Tuning a nanobody against an IS110-like transposase domain

The target was the Transposase IS110-like N-terminal domain-containing protein from Hymenobacteraceae.

Target sequence: MEKPINPQAPSFMLGIDVSNDSLDVCLIRVSDGRQLCHKLNNNPSGFRRMKAWLKQHGCEAGADTLCCMEHTGMYTRQLVHYLLARGVHVWLESALQIKRSVGMVRGKDDKVDAQRIARYALLHQQEAQCLSLSGVTLERLKD

Starting nanobody, numbered sequentially along the chain: DVQLQASGGGSVQAGGSLRLSCVASQNLDRFQVFGWYRQVPGSQRERVALIANDIAEYAGSVEGRFTISRDNAKNSIYLQMNNLKPEDSAVYYCRASSSGSYWGQGTQVTVSS

Every structure and binding verdict here comes from computation, not from experimental measurement.

Trial 1. The nanobody took R30Y in CDR1 and A56T in CDR2, and predicted binding was essentially unchanged. Neither original residue had a steady contact with the target. The new tyrosine only grazed target N6, while the threonine made a backbone hydrogen bond to target R119. Both positions seemed to lie at the margin of the interface, where a small added contact counted for little. The starting design remained the incumbent.

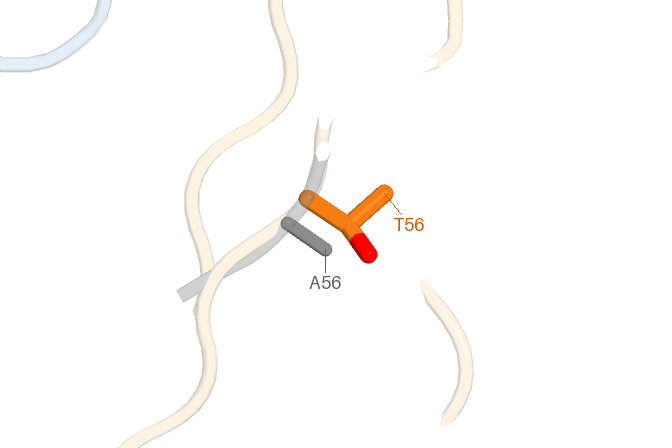
A56T, with no target residue near enough to draw; close-ups show old side chains in gray, new ones in orange and target residues in blue. Dashes in these pictures mark polar contacts in a single prediction; the text follows the consensus of the predictions, so the two can differ.

Trial 2. Two CDR3 mutations, R95L and G100M, sharply decreased predicted affinity. Binder R95 had formed a salt bridge with target E127, and G100 had only brushed target Q126. The variant could not be placed on the target with confidence, so there were no new contacts to inspect. Leucine cannot pair with a carboxylate, and methionine removes glycine's backbone freedom, but the trial did not show whether either loss was responsible. Both mutations were dropped.

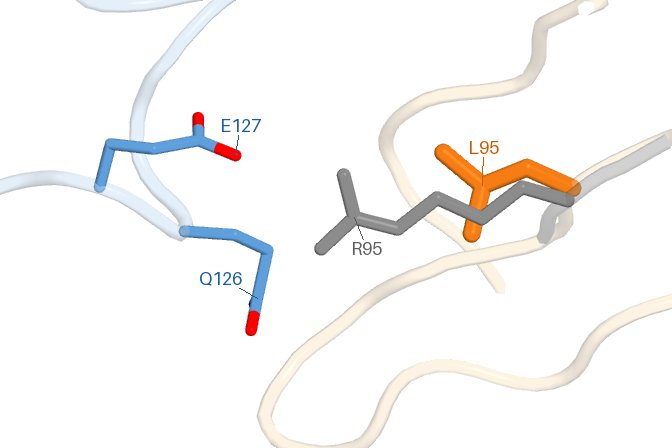
R95L beside target Q126 and E127, with the variant overlaid on the incumbent's pose.

Trial 3. The combination of I55L in CDR2 with S98R and G100L in CDR3 was predicted to be neutral. Leucine at 55 lay against R119 and L123 on a target helix, just as isoleucine had, which is reasonable for a hydrophobic residue of the same size. R98 kept the hydrogen bond to target Q126, a bond made through the backbone that did not need serine's side chain. L100 found no lasting partner, and binder V33 lost contact with target L123. The incumbent stayed.

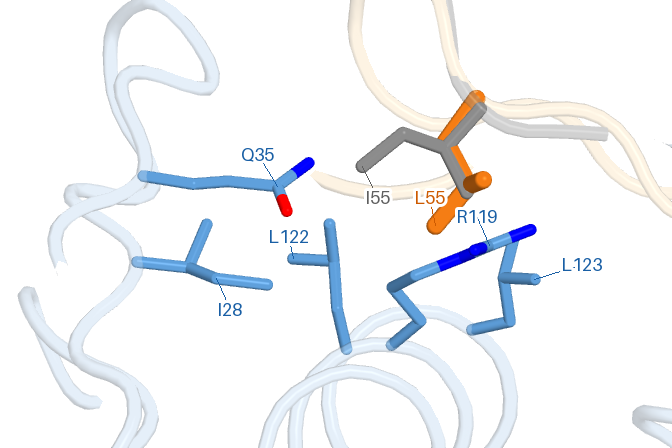
I55L among target I28, Q35, R119, L122 and L123.

Trial 4. With I55T in CDR2 and S97R in CDR3, the nanobody was expected to be a much weaker binder. No reliable binding mode emerged. Threonine is smaller and more polar than isoleucine, so it probably covered target R119 and L123 less well than the leucine of trial 3. Binder S97 had rested against target Q126, where a long arginine may not have fitted. Either mutation could have done the damage, and neither was kept.

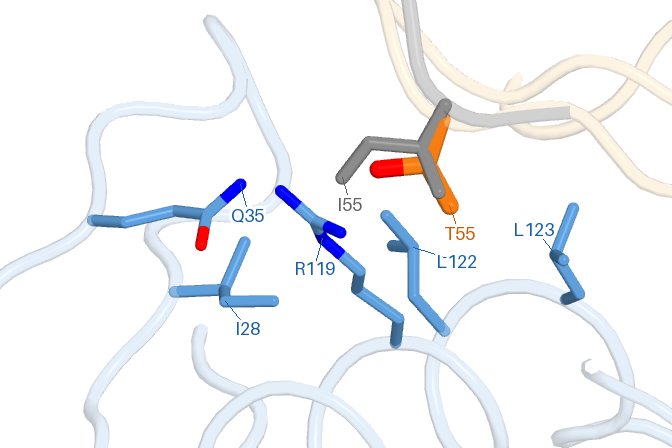
I55T with target I28, Q35, R119, L122 and L123 around it.

Trial 5. Q32T in CDR1, together with A52R and E57S in CDR2, greatly reduced predicted binding. All three replaced interface residues, and the resulting complex was too uncertain to read. Binder Q32 had lain against the target's loop residues A9, V30 and Q125, hydrogen bonding to the last. A52 had sat against target L122, and E57 had hydrogen bonded to target S101 and H124. Threonine and serine may have been too short to make those bonds, while arginine put bulk and charge beside a leucine. The set was discarded.

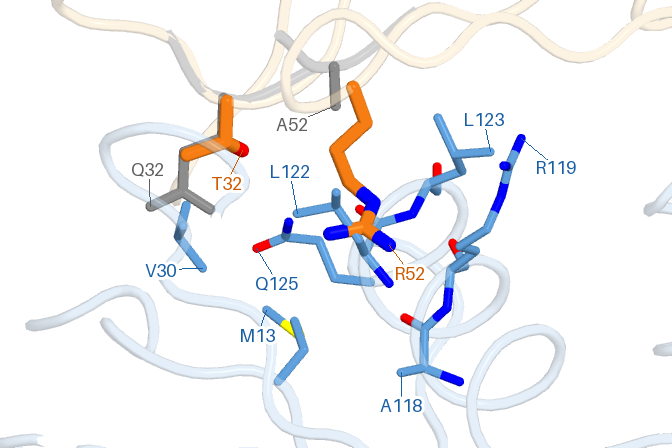
A52R and Q32T near target M13, V30, A118, R119, L122, L123 and Q125, superimposed on the incumbent's pose.

Trial 6. Q32Y in CDR1, plus I51L and A56H in CDR2, was predicted to be strongly deleterious. The modelled nanobody had no dependable position on the target. In the incumbent, I51 only skimmed target L123 and A56 had no steady contact, which made position 32 the leading suspect. A rigid aromatic ring may have been unable to copy the way glutamine fitted among the target's loops and bonded to Q125. Nothing was carried forward.

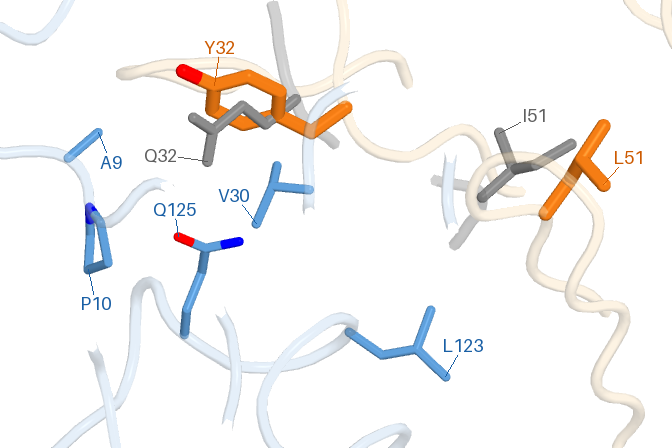
Q32Y and I51L alongside target A9, P10, V30, L123 and Q125.

Trial 7. Predicted affinity fell steeply with Q32L in CDR1 and G100D in CDR3. Again, the placement was left unresolved. Leucine is close to glutamine in size, but its side chain cannot hydrogen bond to target Q125. Position 100 had accepted leucine in trial 3, pointing suspicion toward 32, although an aspartate near target Q126 and E127 could have brought a penalty of its own. The incumbent held.

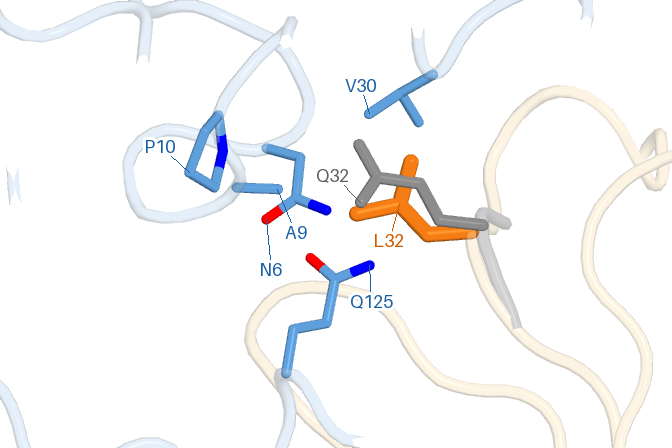
Q32L facing target N6, A9, P10, V30 and Q125.

Trial 8. Pairing L50M in CDR2 with S97L in CDR3 was predicted to be very harmful. Binder L50 had pressed against target L123 and H124, and S97 against Q126, but the variant gave no trustworthy complex to compare. Methionine keeps the hydrophobic character of leucine while changing its shape. As in trial 4, serine 97 was swapped for something larger, so crowding there was plausible, though not separated from the other mutation. Both were set aside.

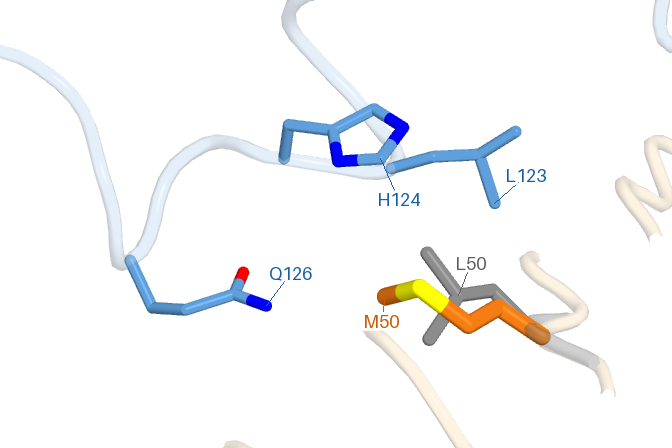
L50M next to target L123, H124 and Q126.

Trial 9. N53A and Y58T in CDR2, with S99R in CDR3, improved predicted binding. Binder N53 had hydrogen bonded to the backbone of target V30 and touched D32 and G33, whereas alanine kept only the D32 contact. Position 58 had no steady partner before or after. S99 had brushed target Q126, and the longer arginine also reached lightly to P7 and Q8. Binder E57 lost its hydrogen bond to target S101. These contacts did not explain the gain, but they suggested that both lost bonds were dispensable. All three mutations entered the new incumbent.

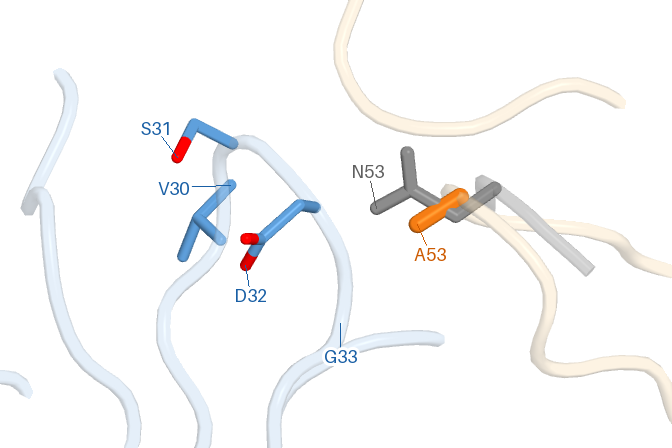
N53A beside target V30, S31, D32 and G33.

Trial 10. A52P and E57L in CDR2, along with R99L in CDR3, produced a large drop in predicted affinity. No convincing complex formed in the model. Binder E57 had still been hydrogen bonding to target H124 while lying against S101 and L123, and leucine could offer only the nonpolar part of that interaction. Proline might have distorted the backbone where A52 met target L122. R99 had made only glancing contacts, so it seemed the least likely cause. The trial 9 design remained the incumbent.

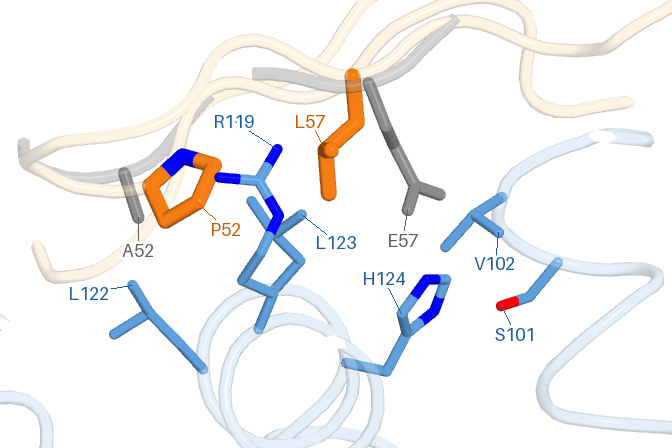
E57L and A52P with target S101, V102, R119, L122, L123 and H124, overlaid on the incumbent's pose.

Trial 11. A variant carrying Q32L in CDR1 and E57D in CDR2 was expected to bind far more weakly. Its position on the target was uncertain. Leucine again removed the group that bonded to target Q125. Aspartate preserved the charge at 57 but shortened the side chain by one carbon, perhaps leaving target H124 out of reach. Since Q32L had already appeared in a heavy predicted loss, this trial could not establish that E57D was harmful by itself. Neither mutation was retained.

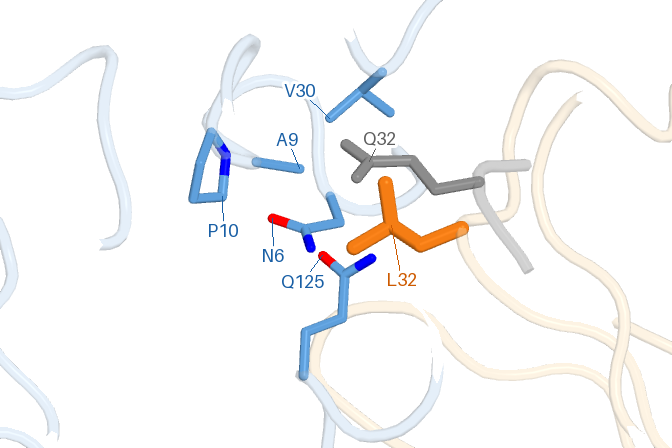
Q32L among target N6, A9, P10, V30 and Q125.

Trial 12. R30Y in CDR1 and A56T in CDR2 returned, joined by S98G in CDR3, and predicted affinity increased. Y30 had no steady contact, and T56 grazed target L123 where alanine had grazed R119. G98 gave up the backbone hydrogen bond to target Q126 for light touches on A9 and Q125. Meanwhile, binder R99 settled against target A9 and S97 lost its contact with Q126. Glycine's flexibility may have let CDR3 rearrange. The other two mutations had been neutral in trial 1, but on a different background, so S98G could not take sole credit. This variant became the incumbent.

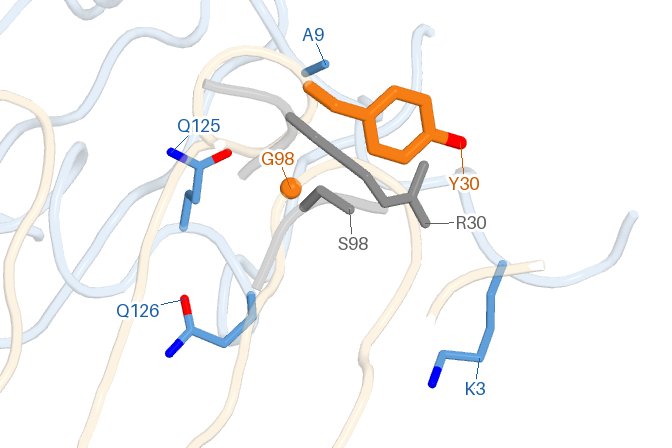
S98G and R30Y near target K3, A9, Q125 and Q126.

Trial 13. Predicted binding was severely reduced by A52Y and E57S in CDR2 combined with R95T in CDR3. The model offered no credible arrangement of the two proteins. Tyrosine demanded much more room than alanine beside target L122, and serine probably could not stretch to target H124 as glutamate had. Binder R95 by now made only a faint contact with target Q126, so the CDR2 mutations were the likelier causes. The incumbent was unchanged.

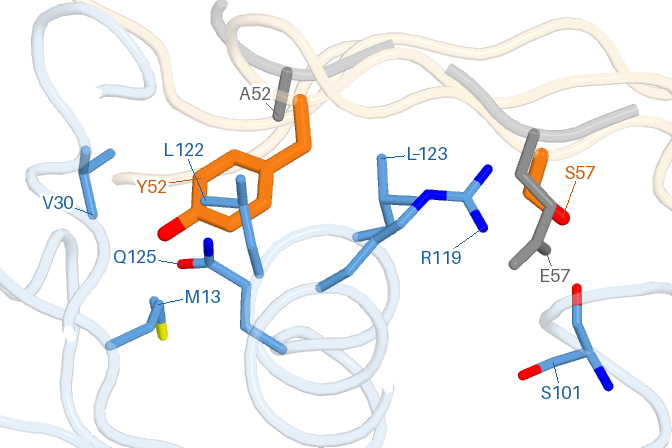
A52Y and E57S with target M13, V30, S101, R119, L122, L123 and Q125, laid over the incumbent's pose.

Trial 14. Q32R in CDR1 and R95E in CDR3 were together predicted to be beneficial. In the incumbent, Q32 touched target A9, V30 and Q125, and its hydrogen bond had moved to the backbone of P10. Arginine lost the V30 contact but bonded to both P10 and Q125, plausibly because its long side chain ends in several hydrogen bond donors. E95 had no steady partner, showing that the interface could do without arginine there. Binder S97 regained target Q126, while V33 lost L123 and R99 lost A9. The bridging by R32 was the clearest explanation, though it was not tested alone. Both mutations joined the incumbent.

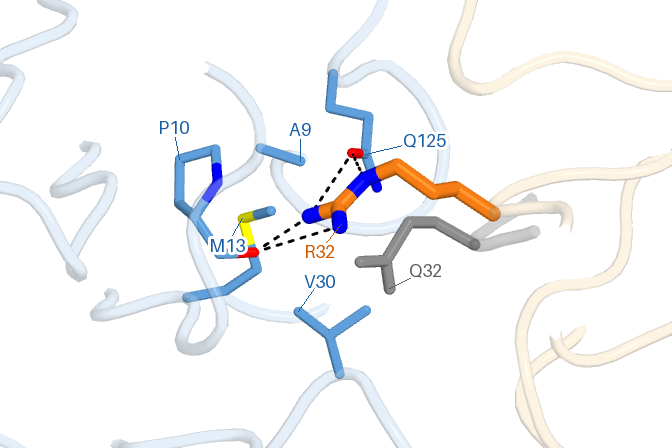
Q32R surrounded by target A9, P10, M13, V30 and Q125.

Trial 15. R32H in CDR1, I51N in CDR2 and G98Q in CDR3 lowered predicted affinity substantially. Histidine touched target A9, V30 and Q125 and kept the Q125 hydrogen bond, but lost the one to P10. N51 only skimmed target L123, as isoleucine had, and Q98 leaned on target A9. The nanobody also shifted on the target: binder E57 picked up G103, while I55 lost I28 and S97 lost Q126. The shorter side chain at 32 or the added bulk at 98 might have driven this movement. The variant was rejected.

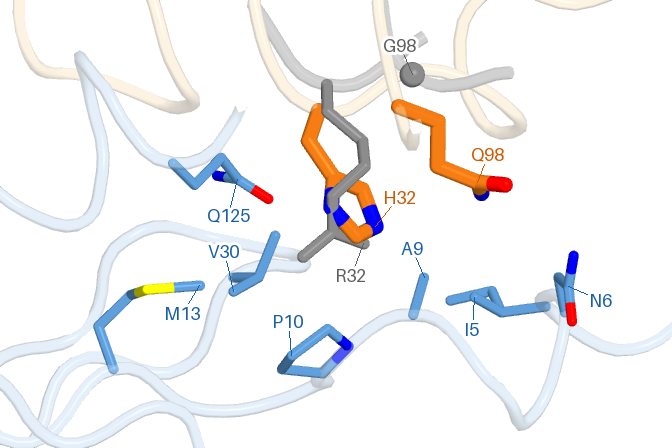
R32H and G98Q beside target I5, N6, A9, P10, M13, V30 and Q125.

Trial 16. Two CDR1 mutations, Y30L and R32M, gave what was expected to be a far weaker binder. Position 30 had no steady contact with either side chain. Methionine fitted against target A9, V30 and Q125, but both of arginine's hydrogen bonds disappeared. A new contact from binder E57 to target L123 and a backbone bond from G98 to Q126 did not compensate. This was the strongest hint that position 32 needed polar bonds as well as length. The incumbent stood.

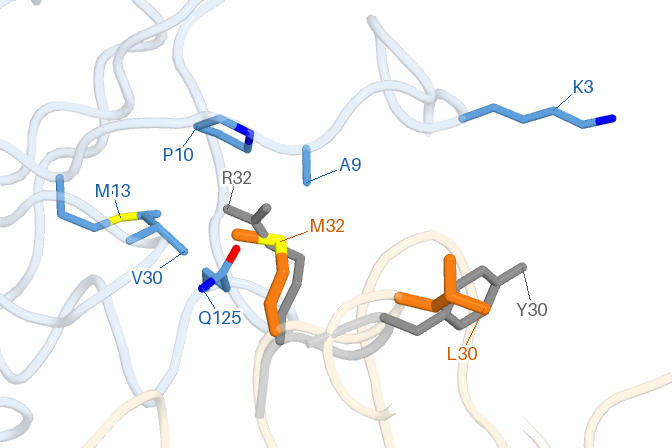
R32M and Y30L with target K3, A9, P10, M13, V30 and Q125.

Trial 17. The set of R32L in CDR1, E57T in CDR2 and R99Y in CDR3 was predicted to be highly deleterious. The variant could not be positioned reliably. Leucine had no way to replace the bonds to target P10 and Q125, and threonine was probably too short for the bond to H124. R99 had no steady contact to lose, so the first two mutations were the more plausible causes. None was kept.

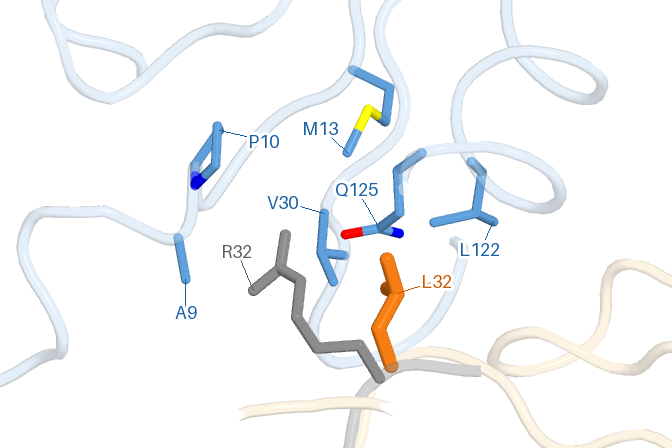
R32L near target A9, P10, M13, V30, L122 and Q125, superimposed on the incumbent's pose.

The best design overall came from trial 14. It carried R30Y, Q32R, N53A, A56T, Y58T, R95E, S98G and S99R, had a confidently modelled interface, and was predicted to bind far better than the starting nanobody.

Final sequence: DVQLQASGGGSVQAGGSLRLSCVASQNLDYFRVFGWYRQVPGSQRERVALIAADITETAGSVEGRFTISRDNAKNSIYLQMNNLKPEDSAVYYCEASGRGSYWGQGTQVTVSS

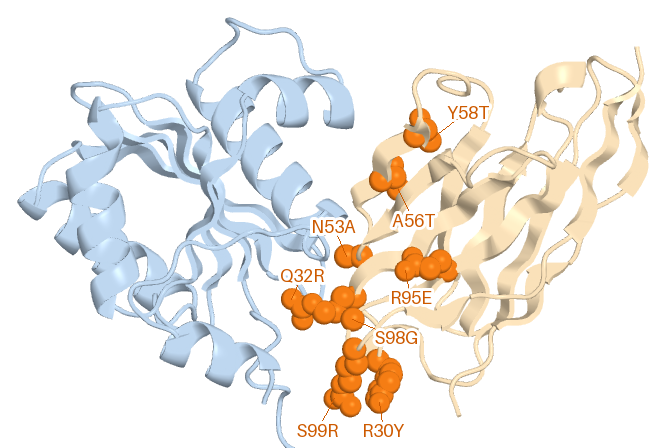
The whole final complex, with the target in pale blue, the binder in pale orange and side chains that differ from the start as orange spheres.

For this target, the predictions favor a long hydrogen bond donor at binder position 32, with arginine linking the target's P10 backbone to Q125. Every variant with threonine, tyrosine, leucine, histidine or methionine there fared much worse. They also favor glutamate at 57, reaching target H124 and lying against S101. Shorter or nonpolar replacements appeared only in large predicted losses.

Between these polar anchors, the models favor a compact hydrophobic surface in CDR2. Binder L50 covers target L123, A52 meets L122, A53 touches D32, and I55 spans I28, G33, R119, L122 and L123. Leucine was tolerated at 55. Around the edge, binder V33 rests on target Q125, framework R47 forms a salt bridge with E127, and a small serine at 97 sits against Q126. Binder positions 30, 58 and 95 need no steady contact.

The predictions argue against bulk at 52 or 97, a small polar residue at 55, and giving up the hydrogen bonds at 32 and 57. Because every trial combined mutations, these preferences remain inferences from recurring patterns.